# A helical minibinder against an Lrp/AsnC family regulator

The surface that the binder covers consists of a helix, a neighbouring strand and the edge of a loop, where nonpolar side chains lie among polar and charged ones. It belongs to an Lrp/AsnC family transcriptional regulator from a Chloroflexota bacterium.

Target sequence: MTVSLDELDLTIIEALQEDGRTPFDKIASQTGASARTISARVSRLIEEGVIDIIAVVNPERVGYPVLAAVFIETEMAKTKAVAETLAKMPEIAFVSLTSGDPEIYASVRAQSNHALATLMTEKLPCIEGIRRSRMLLVLDVVKAASKWSIPKEPPHV

Starting binder sequence: SRERRLRLAFWLINQAFEFLGEGQITEDQAEEIIQRVISVVSEDISEEEFRRKFVDILELLLNFAQNN

Backbone model:
């Protein structure tokens, strides 16, 4: 479901991706639009689900420096139930259903390697329907998902 | 149970091989993890003590990967 975005929309999105608190007056002055027009556009972008304006927490700064990628093989009929159980766990930062094998990719944030080890050996095995899991310790996050931006295209005439 | 201990042991040994294959740990480090896992599975200890020792071995694996 693609939403049509004009040049003003793209400028607003870029400004808000740089700083979600950018004053609408600043965007208005940079674009030649009124602050009222900017406000209406932002409201529309949110309503249409193009953007969300939220706080993004840096887990390392709040005591959760450990990140792991976890790949989970499930019993065929239980994949969705397993994913939903994982999604409710506070240690789980991301859960997706993947094509093929394994069926689930999740990411885990933990306060320490000890806490990660405990999760993987004591908590995860308690979830009914998991056949096998494996993990990779993430050594560095080079680009966070929240930093994705709309690719620039050549202007149309 | 003994079956559960063996499943956990195989799982951790497989994790060590995965880390080795991805280059996150050295061959010497993988061997140390495997030897520790085999040792703890062979010990006559309570389930609580087994779980604690097992978590410590996995934590050691993670520490190896983080420091390399």

The binder has 68 residues in three helices, so every residue numbered above 100 here is the target's. All structures and binding outcomes are computed predictions, and none has been measured. Each candidate is made from the baseline, the best design up to that point. The first baseline is the starting binder, which cannot be placed reliably on the target.

## Candidate 1

Leu58→Phe, Glu59→Gln and Asn63→Gln, all in helix 3, are evaluated together, and the result is a looser predicted binder than the baseline. Neither design has a dependable pose, so contacts cannot explain the difference. The substitutions are dropped.

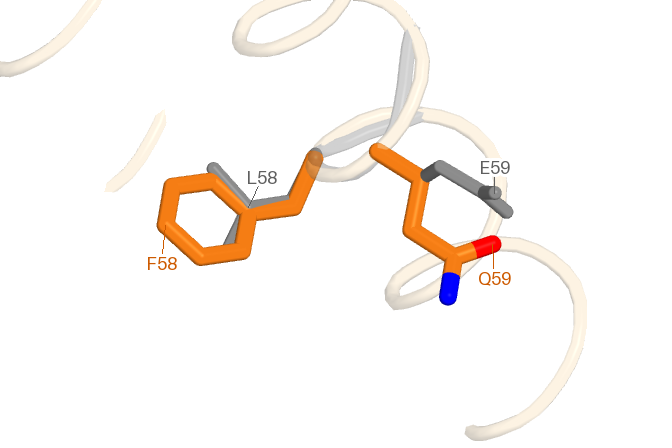
Glu59→Gln and Leu58→Phe, with the old binder laid onto the new pose, old side chains gray and new ones orange; target residues, elsewhere blue, are too distant to draw. Only one of the repeated predictions is pictured each time, with dashes for its possible hydrogen bonds; some don't hold up in repeat predictions, and the text doesn't count them.

## Candidate 2

Glu22→Gly in helix 1 and Gln24→Ala in the following loop leave the predicted hold on the target far tighter. The binder now adopts a defined pose, although neither new residue makes a persistent target contact. The benefit may be indirect, perhaps through the way the chain turns out of helix 1. Both substitutions enter the baseline.

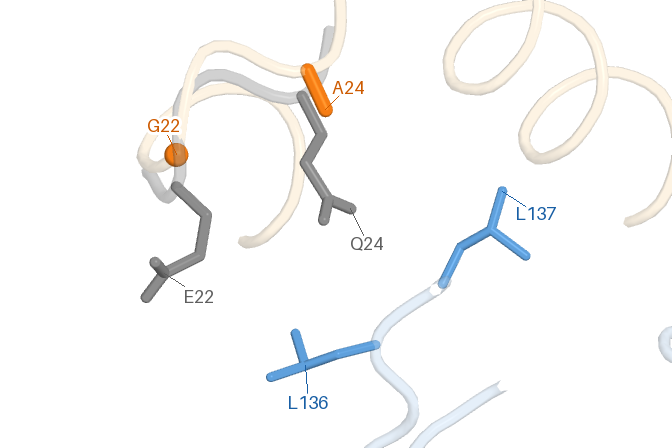
Gln24→Ala and Glu22→Gly, with target Leu136 and Leu137.

## Candidate 3

The binder is changed by Glu32→Asp in helix 2 and Val55→Ala in helix 3, and predicted binding is impaired. Position 32 has no lasting contact in either form. Val55 rests against His114, Ala117, Thr118 and Thr121 of the target helix, whereas alanine only grazes Ala117 and Thr121. Binder Glu18 also loses its packing against Leu136. Reduced packing may be the cost in this setting, though neither substitution is isolated. The baseline stands.

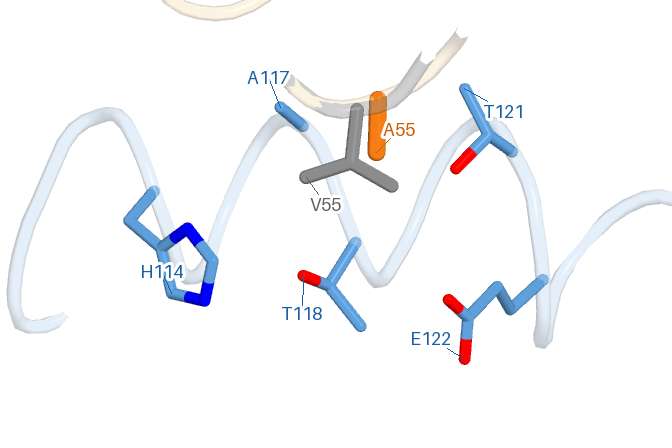
Val55→Ala, with target His114, Ala117, Thr118 and Thr121.

## Candidate 4

Under evaluation are Glu59→Lys and Ala65→Ser in helix 3, which give a far looser predicted binder. In the baseline, Glu59 lies against Asn113 and His114 and hydrogen-bonds to the histidine, while Ala65 brushes Leu137 and Leu139. The candidate has no reliable pose and is discarded. Lysine reverses the charge and its side chain cannot accept a hydrogen bond, which plausibly makes it a poor partner for His114.

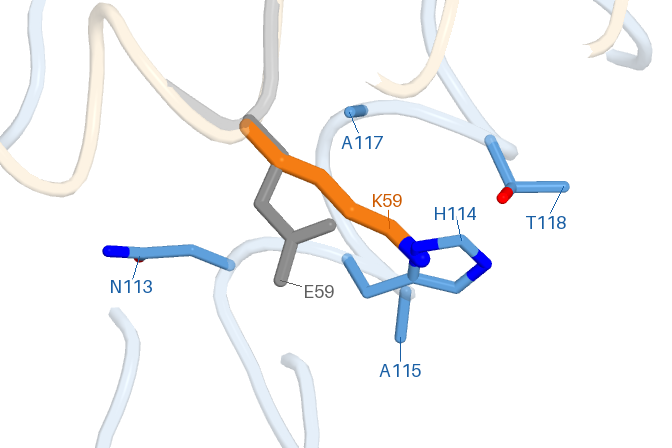
Glu59→Lys laid onto the baseline pose, with target Asn113 and His114.

## Candidate 5

Phe19→Trp in helix 1 and Glu59→Gln leave the modelled hold looser. Phe19 contacts Leu137; tryptophan spreads across Met135, Leu136 and Leu137 and hydrogen-bonds to the Met135 backbone. Gln59 keeps the glutamate's contacts, while Glu18 comes away from Leu136. The added contacts thus bring no net gain, possibly because of the larger ring or the lost charge. Neither substitution is kept.

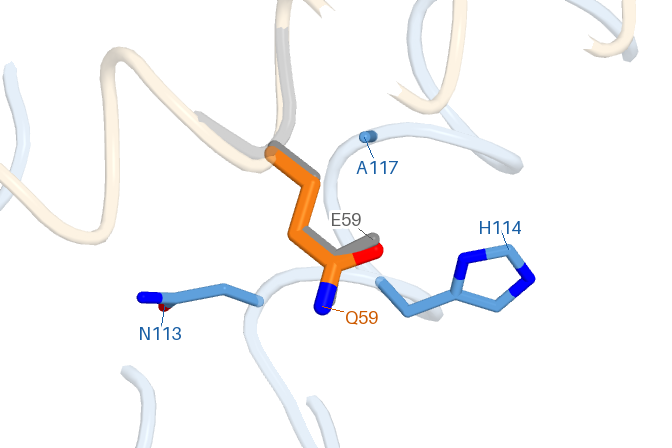
Glu59→Gln, with target Asn113, His114 and Ala117.

## Candidate 6

The binder receives Trp11→His in helix 1 and Leu58→Asp. What follows is severe impairment of predicted binding. Trp11 ordinarily links both parts of the site, lying against Met120 on the helix and hydrogen-bonding to the backbone and side chain of Ser133 on the strand. Leu58 covers Ala117. Histidine offers less nonpolar surface and aspartate is costly to bury, so either could explain why the candidate finds no settled pose. The baseline is unchanged.

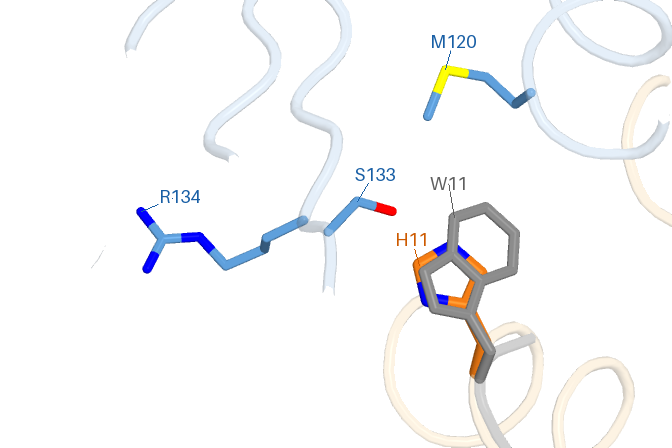
Trp11→His laid onto the baseline pose, with target Met120, Ser133 and Arg134.

## Candidate 7

It is Phe17→Arg in helix 1 and Phe54→Met in helix 3 that are evaluated, and the result is a tighter predicted binder. Position 17 has no sustained contact before or after, and Met54 touches Thr121 more lightly than phenylalanine does. New packing appears elsewhere: Leu8 against Thr121, Gln15 against Met135 and Val55 against Glu122. Removing a rigid ring may let the helices settle closer to the target. Both substitutions are carried forward.

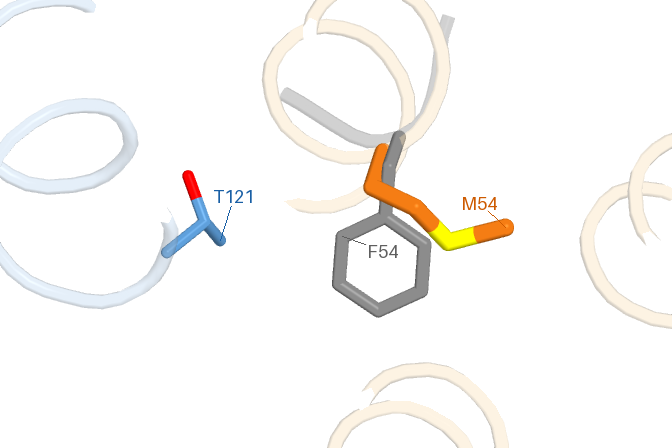
Phe54→Met, with target Thr121.

## Candidate 8

Gln15→Arg in helix 1 and Val55→Ile leave the predicted hold far looser. Gln15 hydrogen-bonds to the Met135 backbone. Arginine still touches Met135, but gives up that bond and brings its positive charge close to Arg134. Ile55 adds Thr121 to valine's contacts, while Leu58 loses Thr121 and Glu18 loses Leu136. Trading a hydrogen bond for repulsion seems the likeliest cause, although the bulkier isoleucine may contribute. Both are dropped.

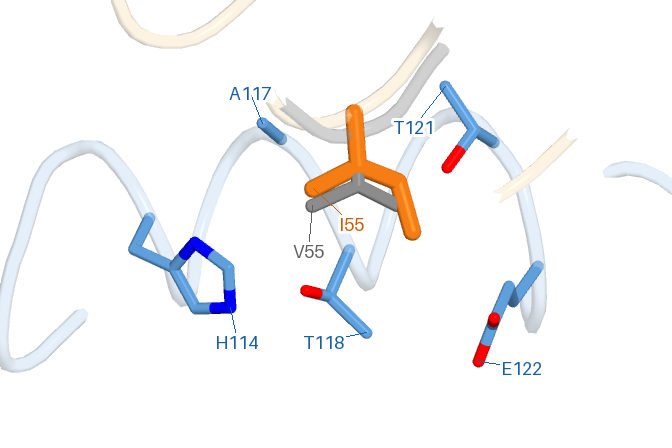
Val55→Ile, with target Ala117, Thr118, Thr121 and Glu122.

## Candidate 9

The binder is changed by Gln15→Trp, Phe19→Tyr and Ala65→Ser, and computed binding suffers greatly. Trp15 takes up Met120 and the Ser133 backbone, while Trp11 leaves those partners for Leu124, Pro125 and Ile130. Tyr19 bonds to the Met135 backbone in place of Gln15 but loses Leu137, which Ser65 only brushes. The two tryptophans appear to compete for one site. The baseline stands.

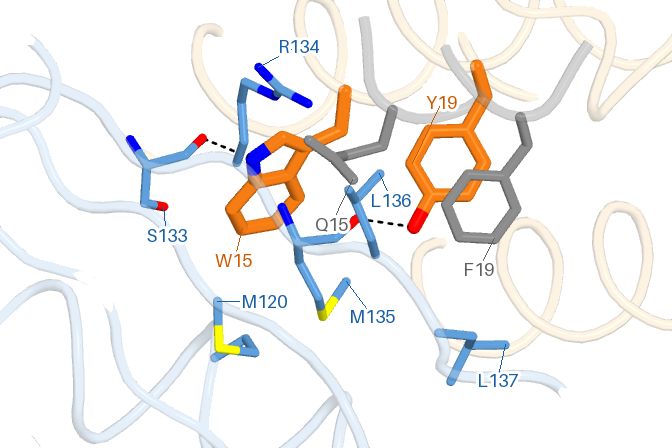
Gln15→Trp and Phe19→Tyr, with target Met120, Ser133, Met135 and Leu137.

## Candidate 10

Leu58→Asp and Glu59→Leu are evaluated, and the resulting binder is predicted to be far looser. Baseline Leu58 covers Ala117 and Thr121, and Glu59 bonds to His114; the candidate cannot be placed with confidence. The exchange puts a carboxylate at a packing position and a hydrocarbon at a hydrogen-bonding one, probably mismatching the target helix. It is not retained.

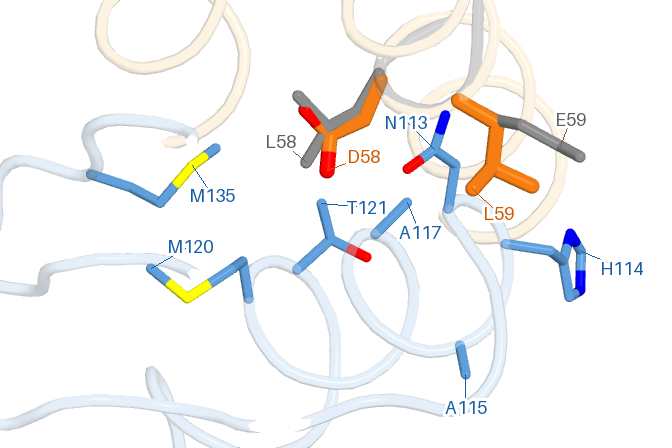
Leu58→Asp and Glu59→Leu laid onto the baseline pose, with target Asn113, His114, Ala117 and Thr121.

## Candidate 11

Leu62→Ile and Asn63→Gln in helix 3 leave the expected hold looser. Isoleucine meets the same partners as leucine: Asn113, Leu116, Met135 and Leu137. Asn63 hydrogen-bonds to Asn113, whereas glutamine, one methylene longer, makes only glancing contact. Glu18 also slips off Leu136. The bond to Asn113 seems to depend on side-chain length, and its loss may explain the result. Neither substitution is kept.

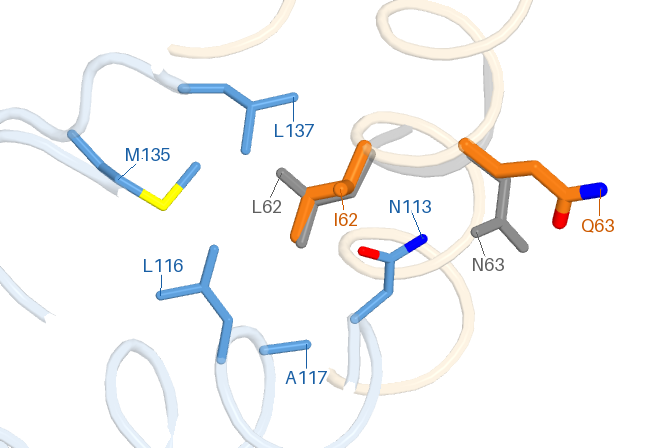
Leu62→Ile and Asn63→Gln, with target Asn113, Leu116, Met135 and Leu137.

## Candidate 12

The binder takes Glu18→Arg in helix 1 and Asn63→Asp. What follows is a large loss of predicted binding. Glu18 forms a salt bridge with Arg134 and leans on Leu136; arginine loses both interactions and lies against Arg134 instead. Gln15 also stops packing against Met135. Because Asp63 preserves the bond to Asn113, the charge reversal at position 18 is the more probable cause. The baseline remains.

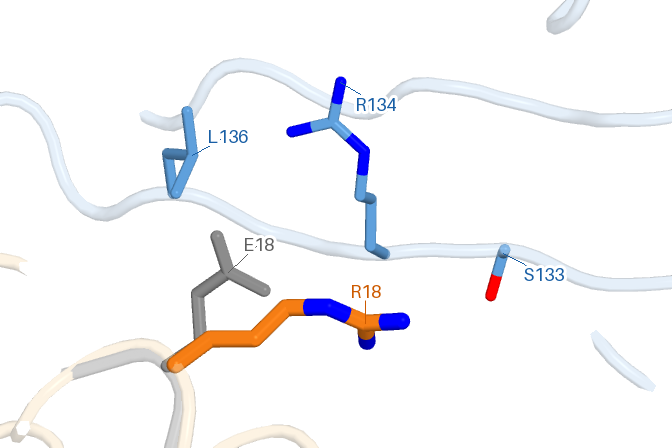
Glu18→Arg, with target Ser133, Arg134 and Leu136.

## Candidate 13

Under evaluation are Ile13→Ser, Phe19→Lys and Val55→Ala, which yield a far looser predicted binder. In the baseline, Phe19 covers Met135 and Leu137, Val55 meets Ala117, Thr118 and Glu122, and Ile13 in helix 1 has no regular target partner. The candidate lacks a dependable pose and is set aside. All three substitutions reduce hydrophobicity, which could weaken the interface, the binder's own fold or both.

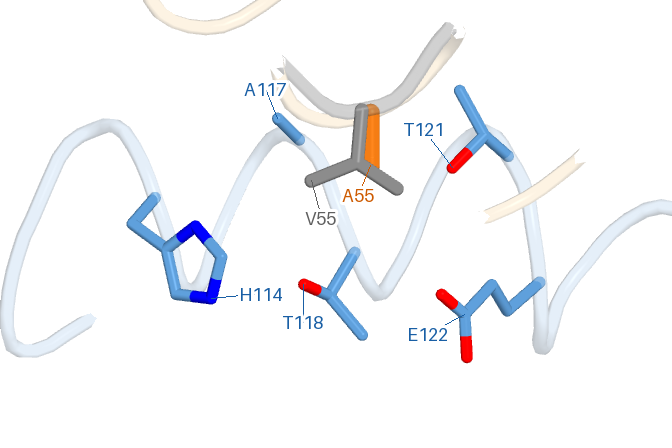
Val55→Ala, with target Ala117, Thr118, Thr121 and Glu122.

## Candidate 14

Arg5→Glu and Arg17→Ile in helix 1 leave the predicted hold about as it was. Neither position engages the target steadily in either form, which may explain their tolerance. The packing of Gln15 against Met135 and of Leu58 against Thr121 disappears without evident net cost. The baseline is kept.

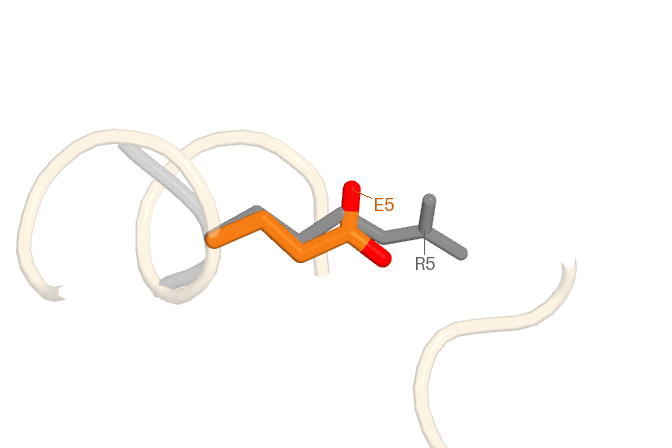
Arg5→Glu, with no target residue near enough to draw.

## Candidate 15

The binder is changed by Phe10→Asn in helix 1, with Arg51→Pro and Val55→Ala in helix 3, and predicted binding is enhanced. Neither residue at position 10 has a lasting contact. Arg51 only skims Glu122, whereas Pro51 rests against it and hydrogen-bonds through its backbone to Thr121. Ala55 keeps Ala117 and exchanges Thr118 and Glu122 for Thr121. Met54 gains packing against Thr121 and Leu58 against Met120, while Gln15 loses it with Met135 and Glu18 with Leu136.

Ala55 also occurs in candidates 3 and 13, so its value seems to depend on context; alongside Pro51, it may let helix 3 sit more snugly. All three substitutions join the baseline.

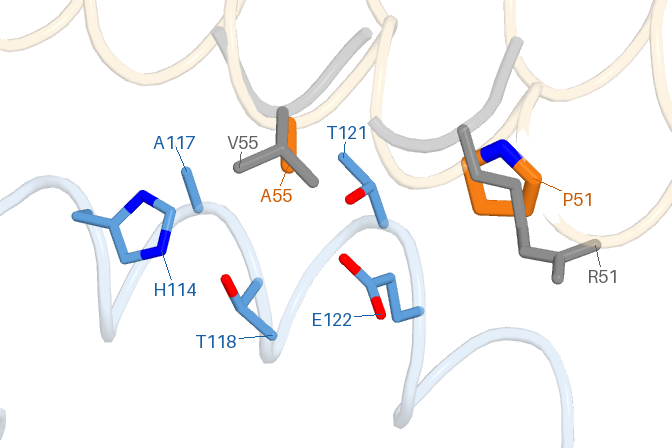
Val55→Ala and Arg51→Pro, with target Ala117, Thr121 and Glu122.

## Candidate 16

It is Gln15→Asp and Asn63→Gln that are evaluated, and the result is a looser predicted binder. Asp15 keeps the bond to the Met135 backbone, but Gln63 again fails to bond to Asn113. Trp11 shifts from Met120 and Ser133 to Pro125, Ile130 and Arg132, perhaps because the shorter aspartate repositions helix 1. Either loss could matter, and both substitutions are dropped.

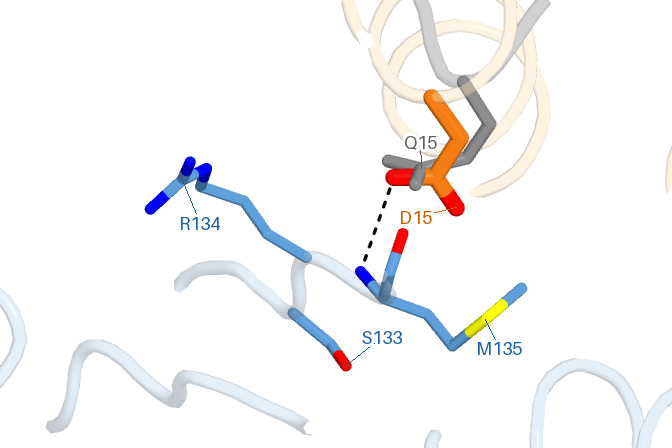
Gln15→Asp, with target Ser133, Arg134 and Met135.

## Candidate 17

Gln15→Arg and Ala55→Glu leave the modelled hold far looser. Arg15 again forfeits the Met135 backbone bond and approaches Arg134. Glu55 gains His114 and a hydrogen bond to Thr118, but leaves Thr121 and sits near the like charge of Glu122. Pro51 and Met54 lose Thr121, and Phe19 loses Met135 as Trp11 gains it. Two repulsive pairings, with added bulk at position 55, probably outweigh the new contacts. The baseline stands.

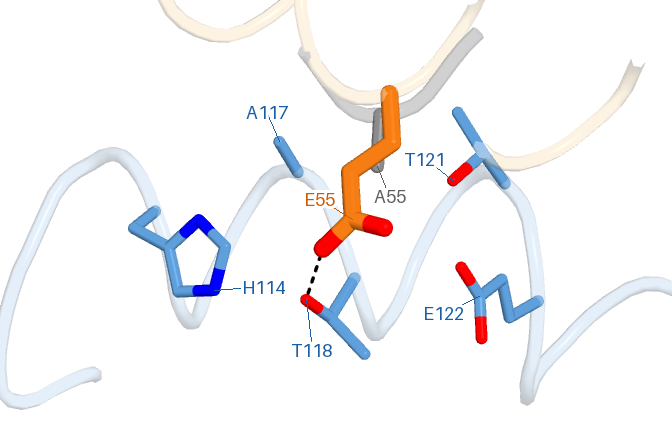
Ala55→Glu, with target His114, Thr118, Thr121 and Glu122.

## What the target asks of a binder

The best design overall is candidate 15, which has a confidently modelled interface and is predicted to bind far better than the start. It carries Phe10→Asn, Phe17→Arg, Glu22→Gly, Gln24→Ala, Arg51→Pro, Phe54→Met and Val55→Ala.

Final binder sequence: SRERRLRLANWLINQAREFLGGGAITEDQAEEIIQRVISVVSEDISEEEFPRKMADILELLLNFAQNN

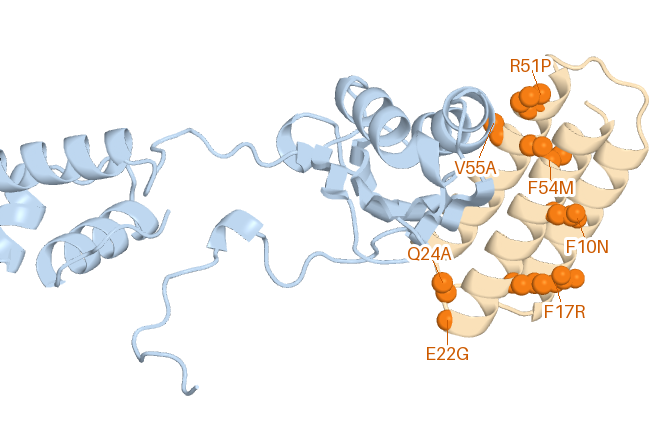
The whole final complex, with the target pale blue, the binder pale orange and side chains that differ from the start as orange spheres.

Along the target strand, the predictions favor a large aromatic hydrogen-bond donor, Trp11, spanning Met120 and Ser133. They also favor a neutral amide, Gln15, at the Met135 backbone, an acid, Glu18, opposite Arg134, and a nonpolar ring, Phe19, over Met135 and Leu137.

Along the target helix, they favor compact Pro51 and Ala55 in combination, with Leu8 and Met54 against Thr121 and leucines at 58 and 62 supplying nonpolar packing. Polar residues complete the edge: Glu59 bonds to His114, and Asn63 and Gln66 bond to Asn113. Outside the contact surface, the small pair Gly22 and Ala24 is favored.

The features to avoid, inferred from substitutions made in groups, are positive charge near Arg134, negative charge near Glu122, aspartate at 58, loss of the acid at 59, a longer amide at 63, and changes that draw Trp11 away from Met120 and Ser133.